The starting design is a nanobody against an SHSP domain-containing protein from fabids.

Target sequence: MELGWWESAAGNVGPIVGAMDIGESDDAYLFRVSLLGVSRDEKDFSCDIDPDGTVFIKGVTTTGENTVCKHSQIFRMQTRNLCPPGHFSITFQLPGPVDHQQFKGNFGIDGMLEGIVKKRLS

Starting nanobody: QVQLQESGGGLVQPGGSLRLSCAASGDISSIDTMGWYRQSPGKQRELVATINSDGLTHHVYSVKGRFTISRENAKNAWYLQMNSLKPEDTGVYYCHAELTEGTDSWGQGTQVTVSS

In silico complex, binder last:
Amino acid sequence: MELGWWESAAGNVGPIVGAMDIGESDDAYLFRVSLLGVSRDEKDFSCDIDPDGTVFIKGVTTTGENTVCKHSQIFRMQTRNLCPPGHFSITFQLPGPVDHQQFKGNFGIDGMLEGIVKKRLS
Amino acid sequence: QVQLQESGGGLVQPGGSLRLSCAASGDISSIDTMGWYRQSPGKQRELVATINSDGLTHHVYSVKGRFTISRENAKNAWYLQMNSLKPEDTGVYYCHAELTEGTDSWGQGTQVTVSS
Repeated sequence: MELGWWESAAGNVGPIVGAMDIGESDDAYLFRVSLLGVSRDEKDFSCDIDPDGTVFIKGVTTTGENTVCKHSQIFRMQTRNLCPPGHFSITFQLPGPVDHQQFKGNFGIDGMLEGIVKKRLS
Repeated sequence: QVQLQESGGGLVQPGGSLRLSCAASGDISSIDTMGWYRQSPGKQRELVATINSDGLTHHVYSVKGRFTISRENAKNAWYLQMNSLKPEDTGVYYCHAELTEGTDSWGQGTQVTVSS
């Protein structure tokens, strides 16, 4: 790593995947998680929530590899600042209990996973 | 419009396994999220699992670790692998498609019965 984390033009080695924000409304929690490089096929990509508000995100990243085959060319990567390839697991706690029946998750083309889940009443 | 057809239900002993299938036809490109719901005797229809167009899956707590939703894009088919089945899993299972314009489509349902 030739550059400092916060000064790199190509990225950093700090919060590579899983940087997140949590929001709260009267009846719901919203969370947004940066998941750049996550595979979008059926390879073990899940977001599950326990009733106590614990969120589990699992998936596979395909960035950070040593070589890339693109357009019938083999590129030997000179830097690997993106998330390493392979399985990852992220766990975090929402501020309170939830109704696991009322979860809506979305994963945008920008690599942002957004979840909205209703609070559990009483 | 999207049409959904479930298959794979049946009678199974506790601890057994079943795989449900959902074949979709029509405007497949309009599907945002596919899901499995179930309705047990005397209860309201409840969510079991979803998979969206980006491959993100979600399983409700009661089936987490036992059931797995998946898809096979080449066949326009979605599956629910159900392992370690319990009598409380008995019910009619429905395939559901949420479309990008905000409407939805339901299958006719397939019966799953878990009893000794």

Numbering is sequential along each chain. All structures and outcomes here are computed predictions for the interface, not measurements.

The nanobody's CDR2 runs along a target strand, with Thr57 pairing backbone to backbone with target Phe45 and Cys47. Binder Leu56 and His58 rest against this strand and the one spanning target Phe103 to Phe107. Salt bridges join binder Asp54, Lys64 and Glu98 to target Arg40, Asp50 and Lys104, respectively.

Each mutant is compared with the incumbent, the best design so far. All mutations are in the binder.

## Positions 32 and 57

Would D32R+T57Q make this nanobody worse or better at binding? Better, the prediction says. In CDR2, Gln57 keeps threonine's backbone pairing and adds a hydrogen bond to the backbone of target Lys43, plus packing against target Phe45. Position 32, in CDR1, makes no lasting contact either way, so glutamine's longer reach is the likelier explanation. Both mutations carry forward.

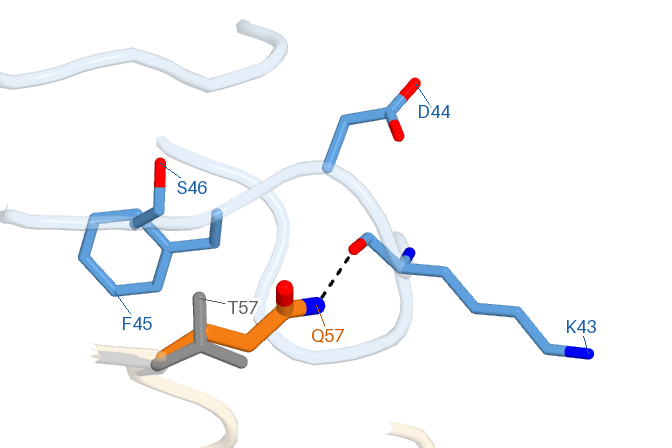
T57Q near target Lys43, Phe45 and Ser46, with the old side chain gray, the new one orange and target residues blue. Here and below, any dashes link polar atoms that lie close in one sampled model; some don't hold up in repeat predictions, and the text doesn't count them.

## Positions 54 and 98

Would the nanobody bind better or worse after D54W+E98D? Far worse, by prediction. In the incumbent, Asp54 now only grazes target Arg40 and Phe107, while CDR3's Glu98 pairs with target Lys104. The mutant has no reliable pose. Tryptophan may be too bulky, or aspartate too short for the salt bridge.

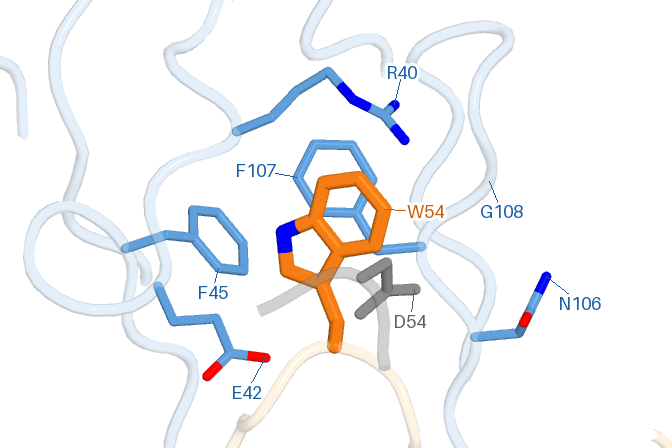
D54W near target Arg40, Phe45 and Phe107.

## Positions 52 and 54

How does N52Y+D54A affect recognition of the target? Predicted recognition improves. Asn52 offered a hydrogen bond to the backbone of target Gly105. Tyr52 bonds to the backbones of both Phe103 and Gly105 and lies along that target strand, although binder Leu56 loses contact with Gly105.

Ala54 settles against target Arg40 and Phe107 and forms a backbone hydrogen bond with target Asp41, perhaps because a small, uncharged side chain lets the loop approach. Either mutation could drive the gain, and both join the incumbent.

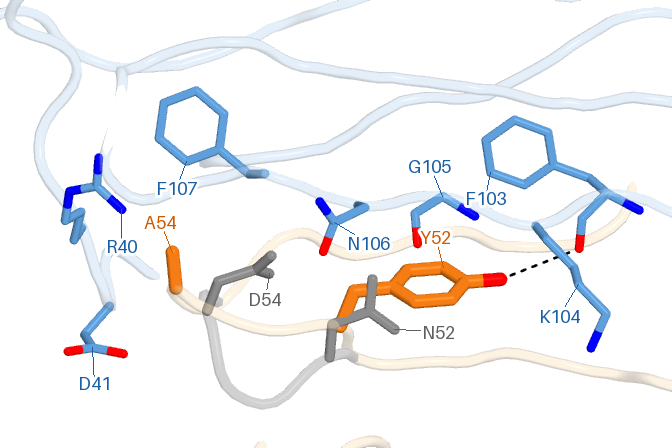
N52Y and D54A among target Arg40, Asp41, Phe103, Gly105 and Phe107.

## Positions 56 and 58

Is binding enhanced by L56F+H58W? No, predicted binding is greatly diminished. Leu56 fits against target Phe45, Ser46, Cys47 and Leu113, while His58 bonds to the backbone of target Cys47 and leans on Phe103. With both CDR2 residues enlarged, no dependable pose emerges, possibly because of crowding.

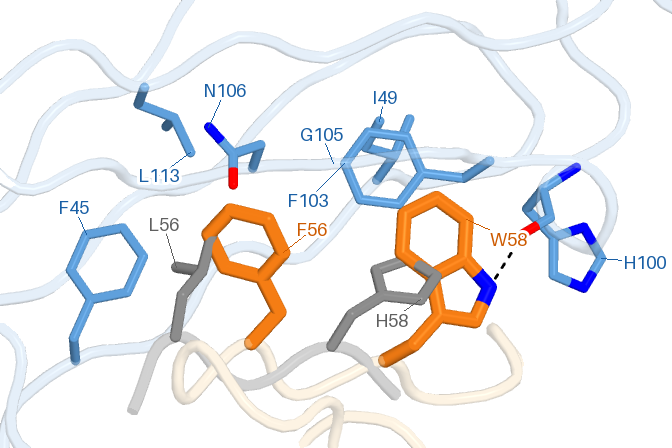
L56F and H58W near target Phe45, Ile49, Phe103 and Leu113.

## Positions 53 and 58

Does S53W+H58W help or hurt? It hurts badly in the model. CDR2's Ser53 and His58 hydrogen-bond to the backbones of target Phe107 and Cys47, respectively. Tryptophans may not fit so near the main chain, but the mutant's placement is too uncertain to tell.

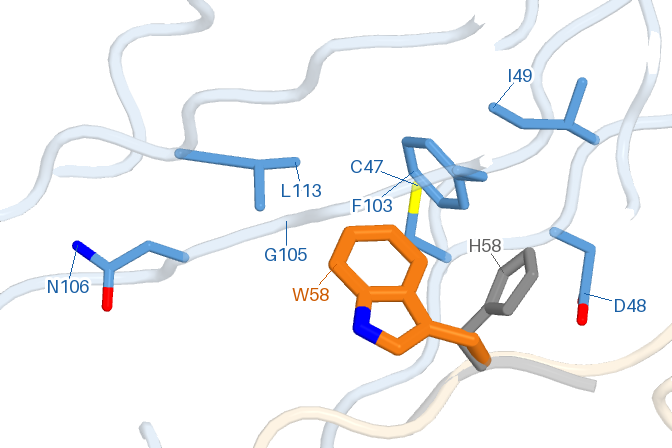
H58W near target Cys47, Ile49 and Phe103.

## Positions 56 and 57

Does L56S+Q57Y make this a weaker binder? Yes, much weaker by prediction, with no trustworthy pose. Serine gives up the nonpolar bulk that Leu56 sets against target Phe45 and Leu113. Tyrosine replaces the flexible amide side chain that probably reaches target Lys43. Either could be costly.

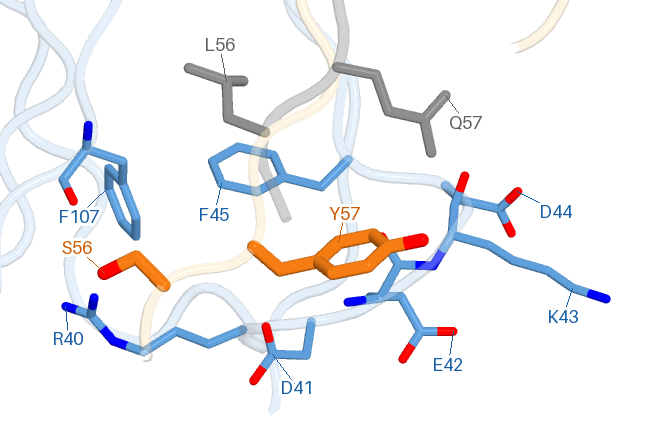
L56S and Q57Y, overlaid on the incumbent's pose, near target Lys43, Asp44 and Phe45.

## Positions 56 and 58 again

Would L56F+H58A make binding worse or better? Far worse, as computed, and the pose is unresolved. Alanine cannot supply His58's side-chain bond to target Cys47 or its ring against Phe103. Shrinking position 58 does not rescue the Phe56 design, though this does not prove phenylalanine is at fault.

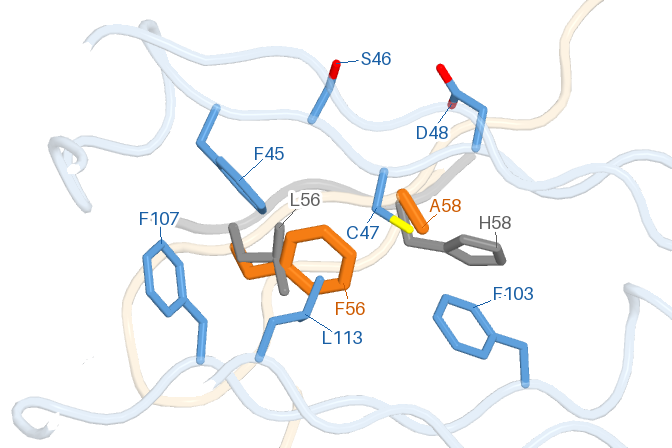
L56F and H58A near target Phe45, Cys47, Phe103 and Leu113.

## Positions 53 and 55

Would the nanobody bind better or worse after S53Q+G55P? Much worse, the model suggests. Gln53 loses serine's hydrogen bond and merely brushes target Phe107. Pro55 rests on target Glu42, which glycine hardly touched, but its rigid ring may distort the CDR2 turn.

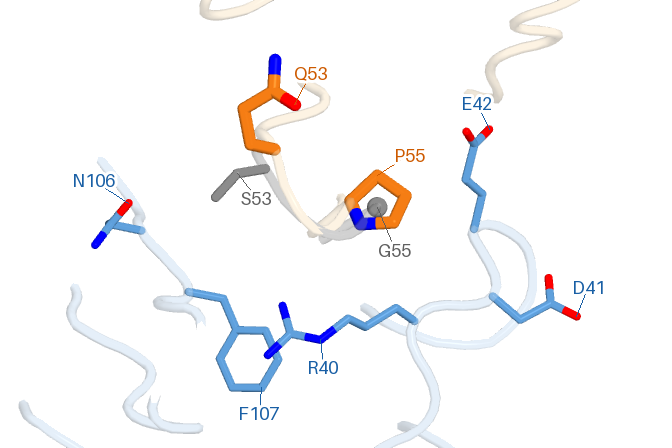
S53Q and G55P near target Glu42 and Phe107.

## Positions 52 and 55

What does Y52F+G55D do to recognition? Predicted recognition suffers. Phe52 keeps the packing along target Phe103 to Gly105 but loses both backbone hydrogen bonds, suggesting that tyrosine's hydroxyl matters. Asp55 makes only glancing contacts and brings negative charge near target Asp41 and Glu42, so it may share the cost.

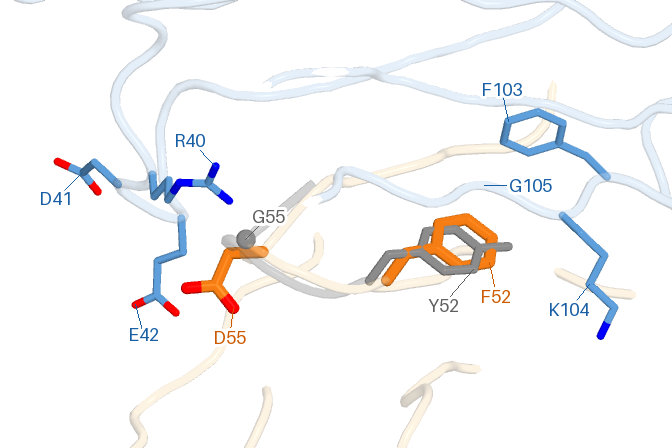
Y52F and G55D near target Asp41, Glu42, Phe103 and Gly105.

## Positions 52 and 57

Is binding enhanced by Y52N+Q57T? No, it is expected to fall sharply. Both positions revert to their starting residues. Asn52 only skims the target strand that tyrosine covered, and Thr57 keeps its backbone pairing but loses the bond to target Lys43. Evidently, Arg32 and Ala54 cannot sustain the gains by themselves.

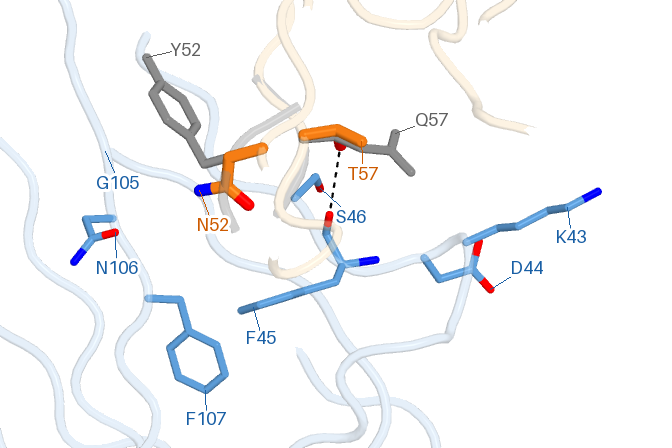
Y52N and Q57T near target Lys43, Phe45 and Gly105.

## Positions 57 and 58

Does Q57T+H58S help or hurt? It hurts greatly in the prediction, leaving no credible pose. Both replacements are polar but short. Threonine probably falls short of target Lys43, and serine lacks the ring that His58 lays against target Phe103.

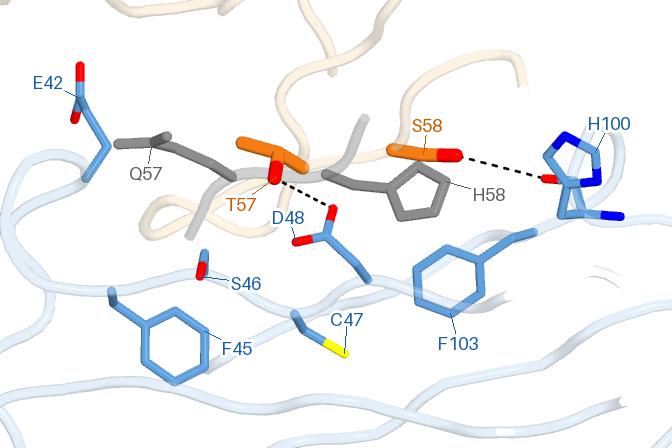
Q57T and H58S near target Phe45, Cys47 and Phe103.

## Positions 54 and 58

Does A54D+H58Y make this a weaker binder? Yes, the modelled binding is far weaker. Asp54 bonds to the backbone of target Phe107 but gives up alanine's contacts with target Arg40 and Asp41. Tyr58 packs against target Ile49 and Phe103 and bonds to the backbone of target His100 instead of Cys47. Binder His59 also loses its bond to target Asp48. The new contacts apparently cannot offset a loosened hold on that strand and loop.

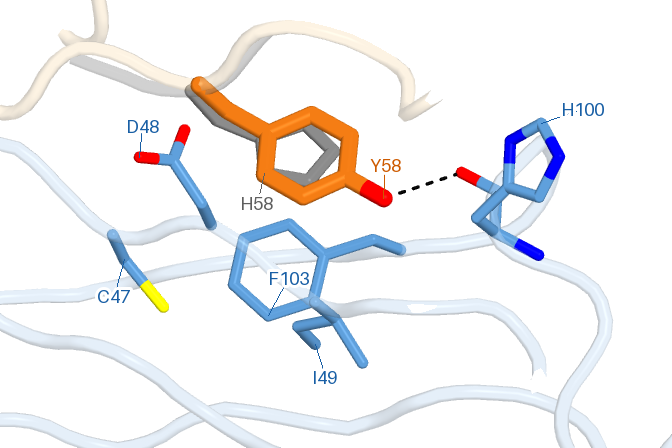
H58Y among target Cys47, Asp48, Ile49, His100 and Phe103.

## Positions 52 and 58

Would Y52N+H58N make binding worse or better? Far worse, by prediction, and the nanobody cannot be placed reliably. Asparagine can form hydrogen bonds, but both rings that rested on target Phe103 are gone. Polarity alone seems insufficient.

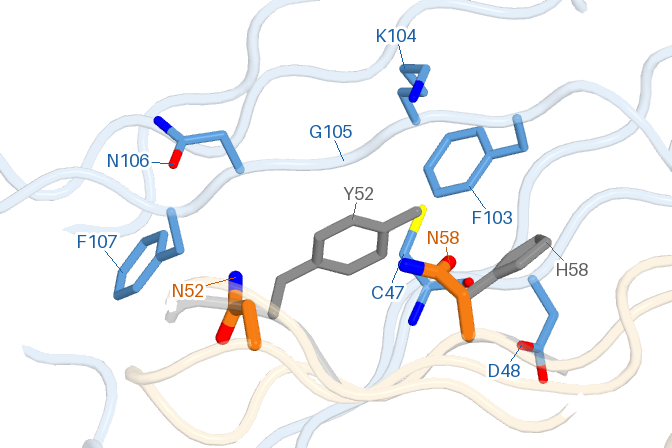
Y52N and H58N, overlaid on the incumbent's pose, near target Cys47, Phe103 and Gly105.

## Positions 52 and 55 again

Would the nanobody bind better or worse after Y52A+G55H? Much worse, as computed, with no settled pose. Alanine removes the ring and hydroxyl that engage target Phe103 to Gly105. Histidine adds bulk where Gly55 passes target Asp41 and Glu42, and may strain the turn.

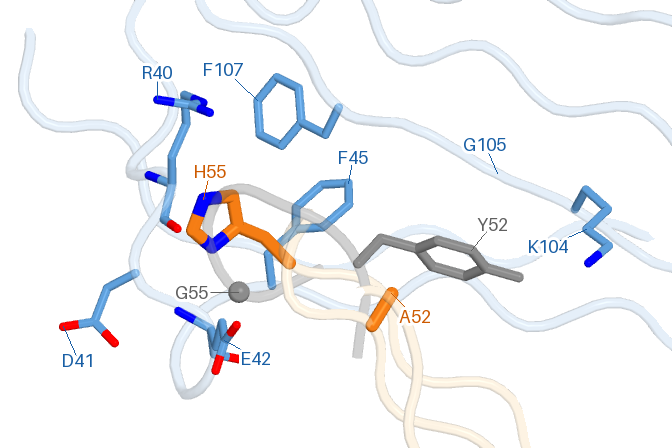
Y52A and G55H near target Asp41, Glu42, Lys104 and Gly105.

## Positions 54 and 58 again

How does A54F+H58S affect recognition? Predicted recognition suffers severely, and no convincing pose remains. Phenylalanine may overfill alanine's place against target Arg40 and Phe107, while serine probably cannot span histidine's contacts with target Cys47 and Phe103.

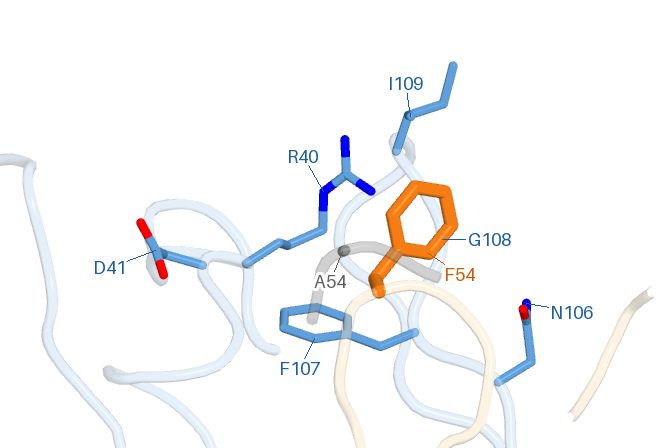
A54F near target Arg40, Asp41 and Phe107.

## Positions 52 and 58 again

Is binding enhanced by Y52H+H58F? No, predicted binding drops steeply. His52 trades tyrosine's packing and backbone bonds for a hydrogen bond to target Asn106. Phe58 still touches target Phe103 but has no ring nitrogen to bond with target Cys47. Keeping both positions aromatic is apparently not enough.

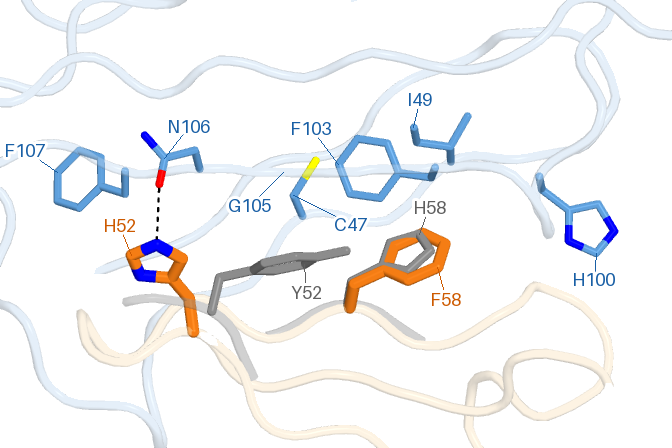
Y52H and H58F near target Cys47, Phe103, Gly105 and Asn106.

## Positions 53 and 54

Does S53D+A54I help or hurt? It hurts considerably in the model. Asp53 loses serine's bond to target Phe107 and finds no lasting partner. Ile54 still meets Phe107 but loses target Arg40 and Asp41, perhaps because its branched side chain holds the loop away.

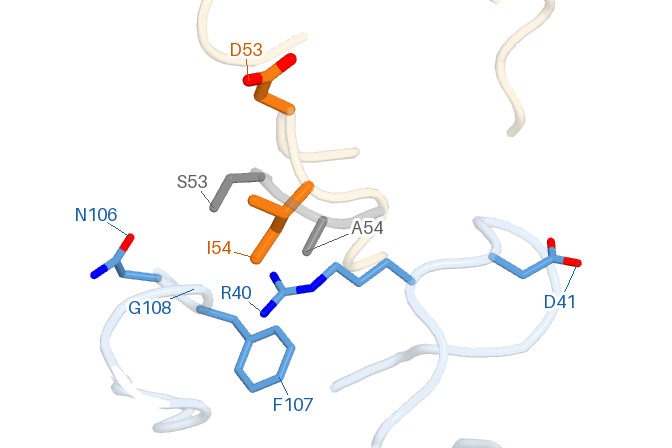
S53D and A54I near target Arg40, Asp41 and Phe107.

## Positions 56 and 57 again

Does L56A+Q57K make this a weaker binder? Yes, far weaker by prediction, with no reliable pose. Alanine probably leaves a gap against target Phe45 and Leu113. Lysine has the length to replace Gln57, but brings positive charge near target Lys43. Their separate effects are unknown.

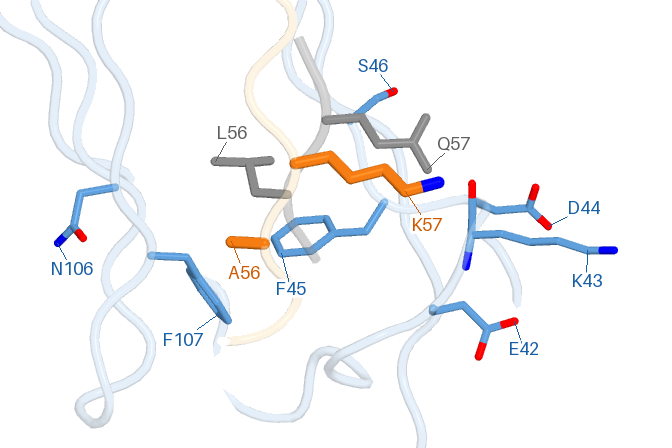
L56A and Q57K, overlaid on the incumbent's pose, near target Lys43, Asp44 and Phe45.

## The resulting design

The best design overall carries D32R+N52Y+D54A+T57Q.

Final sequence: QVQLQESGGGLVQPGGSLRLSCAASGDISSIRTMGWYRQSPGKQRELVATIYSAGLQHHVYSVKGRFTISRENAKNAWYLQMNSLKPEDTGVYYCHAELTEGTDSWGQGTQVTVSS

It is predicted to bind far better than the start, with moderate confidence in the interface. Its framework Arg71 forms a salt bridge with target Asp41, while the bridge from Glu98 to target Lys104 no longer features.

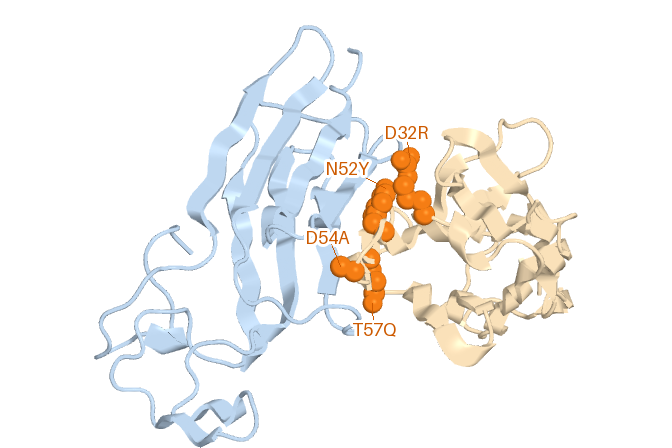
The final complex, with the target pale blue, the binder pale orange and side chains that differ from the start as orange spheres.

## What this target wants

The predictions favor a CDR2 that pairs with the backbone at target Phe45 and Cys47 while also gripping the strand from Phe103 to Phe107. In the binder, they favor rings with a hydrogen-bonding group at 52 (tyrosine) and 58 (histidine), a medium nonpolar leucine at 56, and a long, neutral glutamine at 57. The turn seems to need small residues: Ser53, Ala54 and Gly55. Framework Leu47, Tyr61, Lys64 and Arg71 add surrounding contacts, though their importance is untested.

The predictions discourage bulk or negative charge in the turn, resizing Leu56, replacing His58, and trading bonds to the target's backbone for packing alone. Because every mutant changes two residues, these preferences for individual positions remain inferences.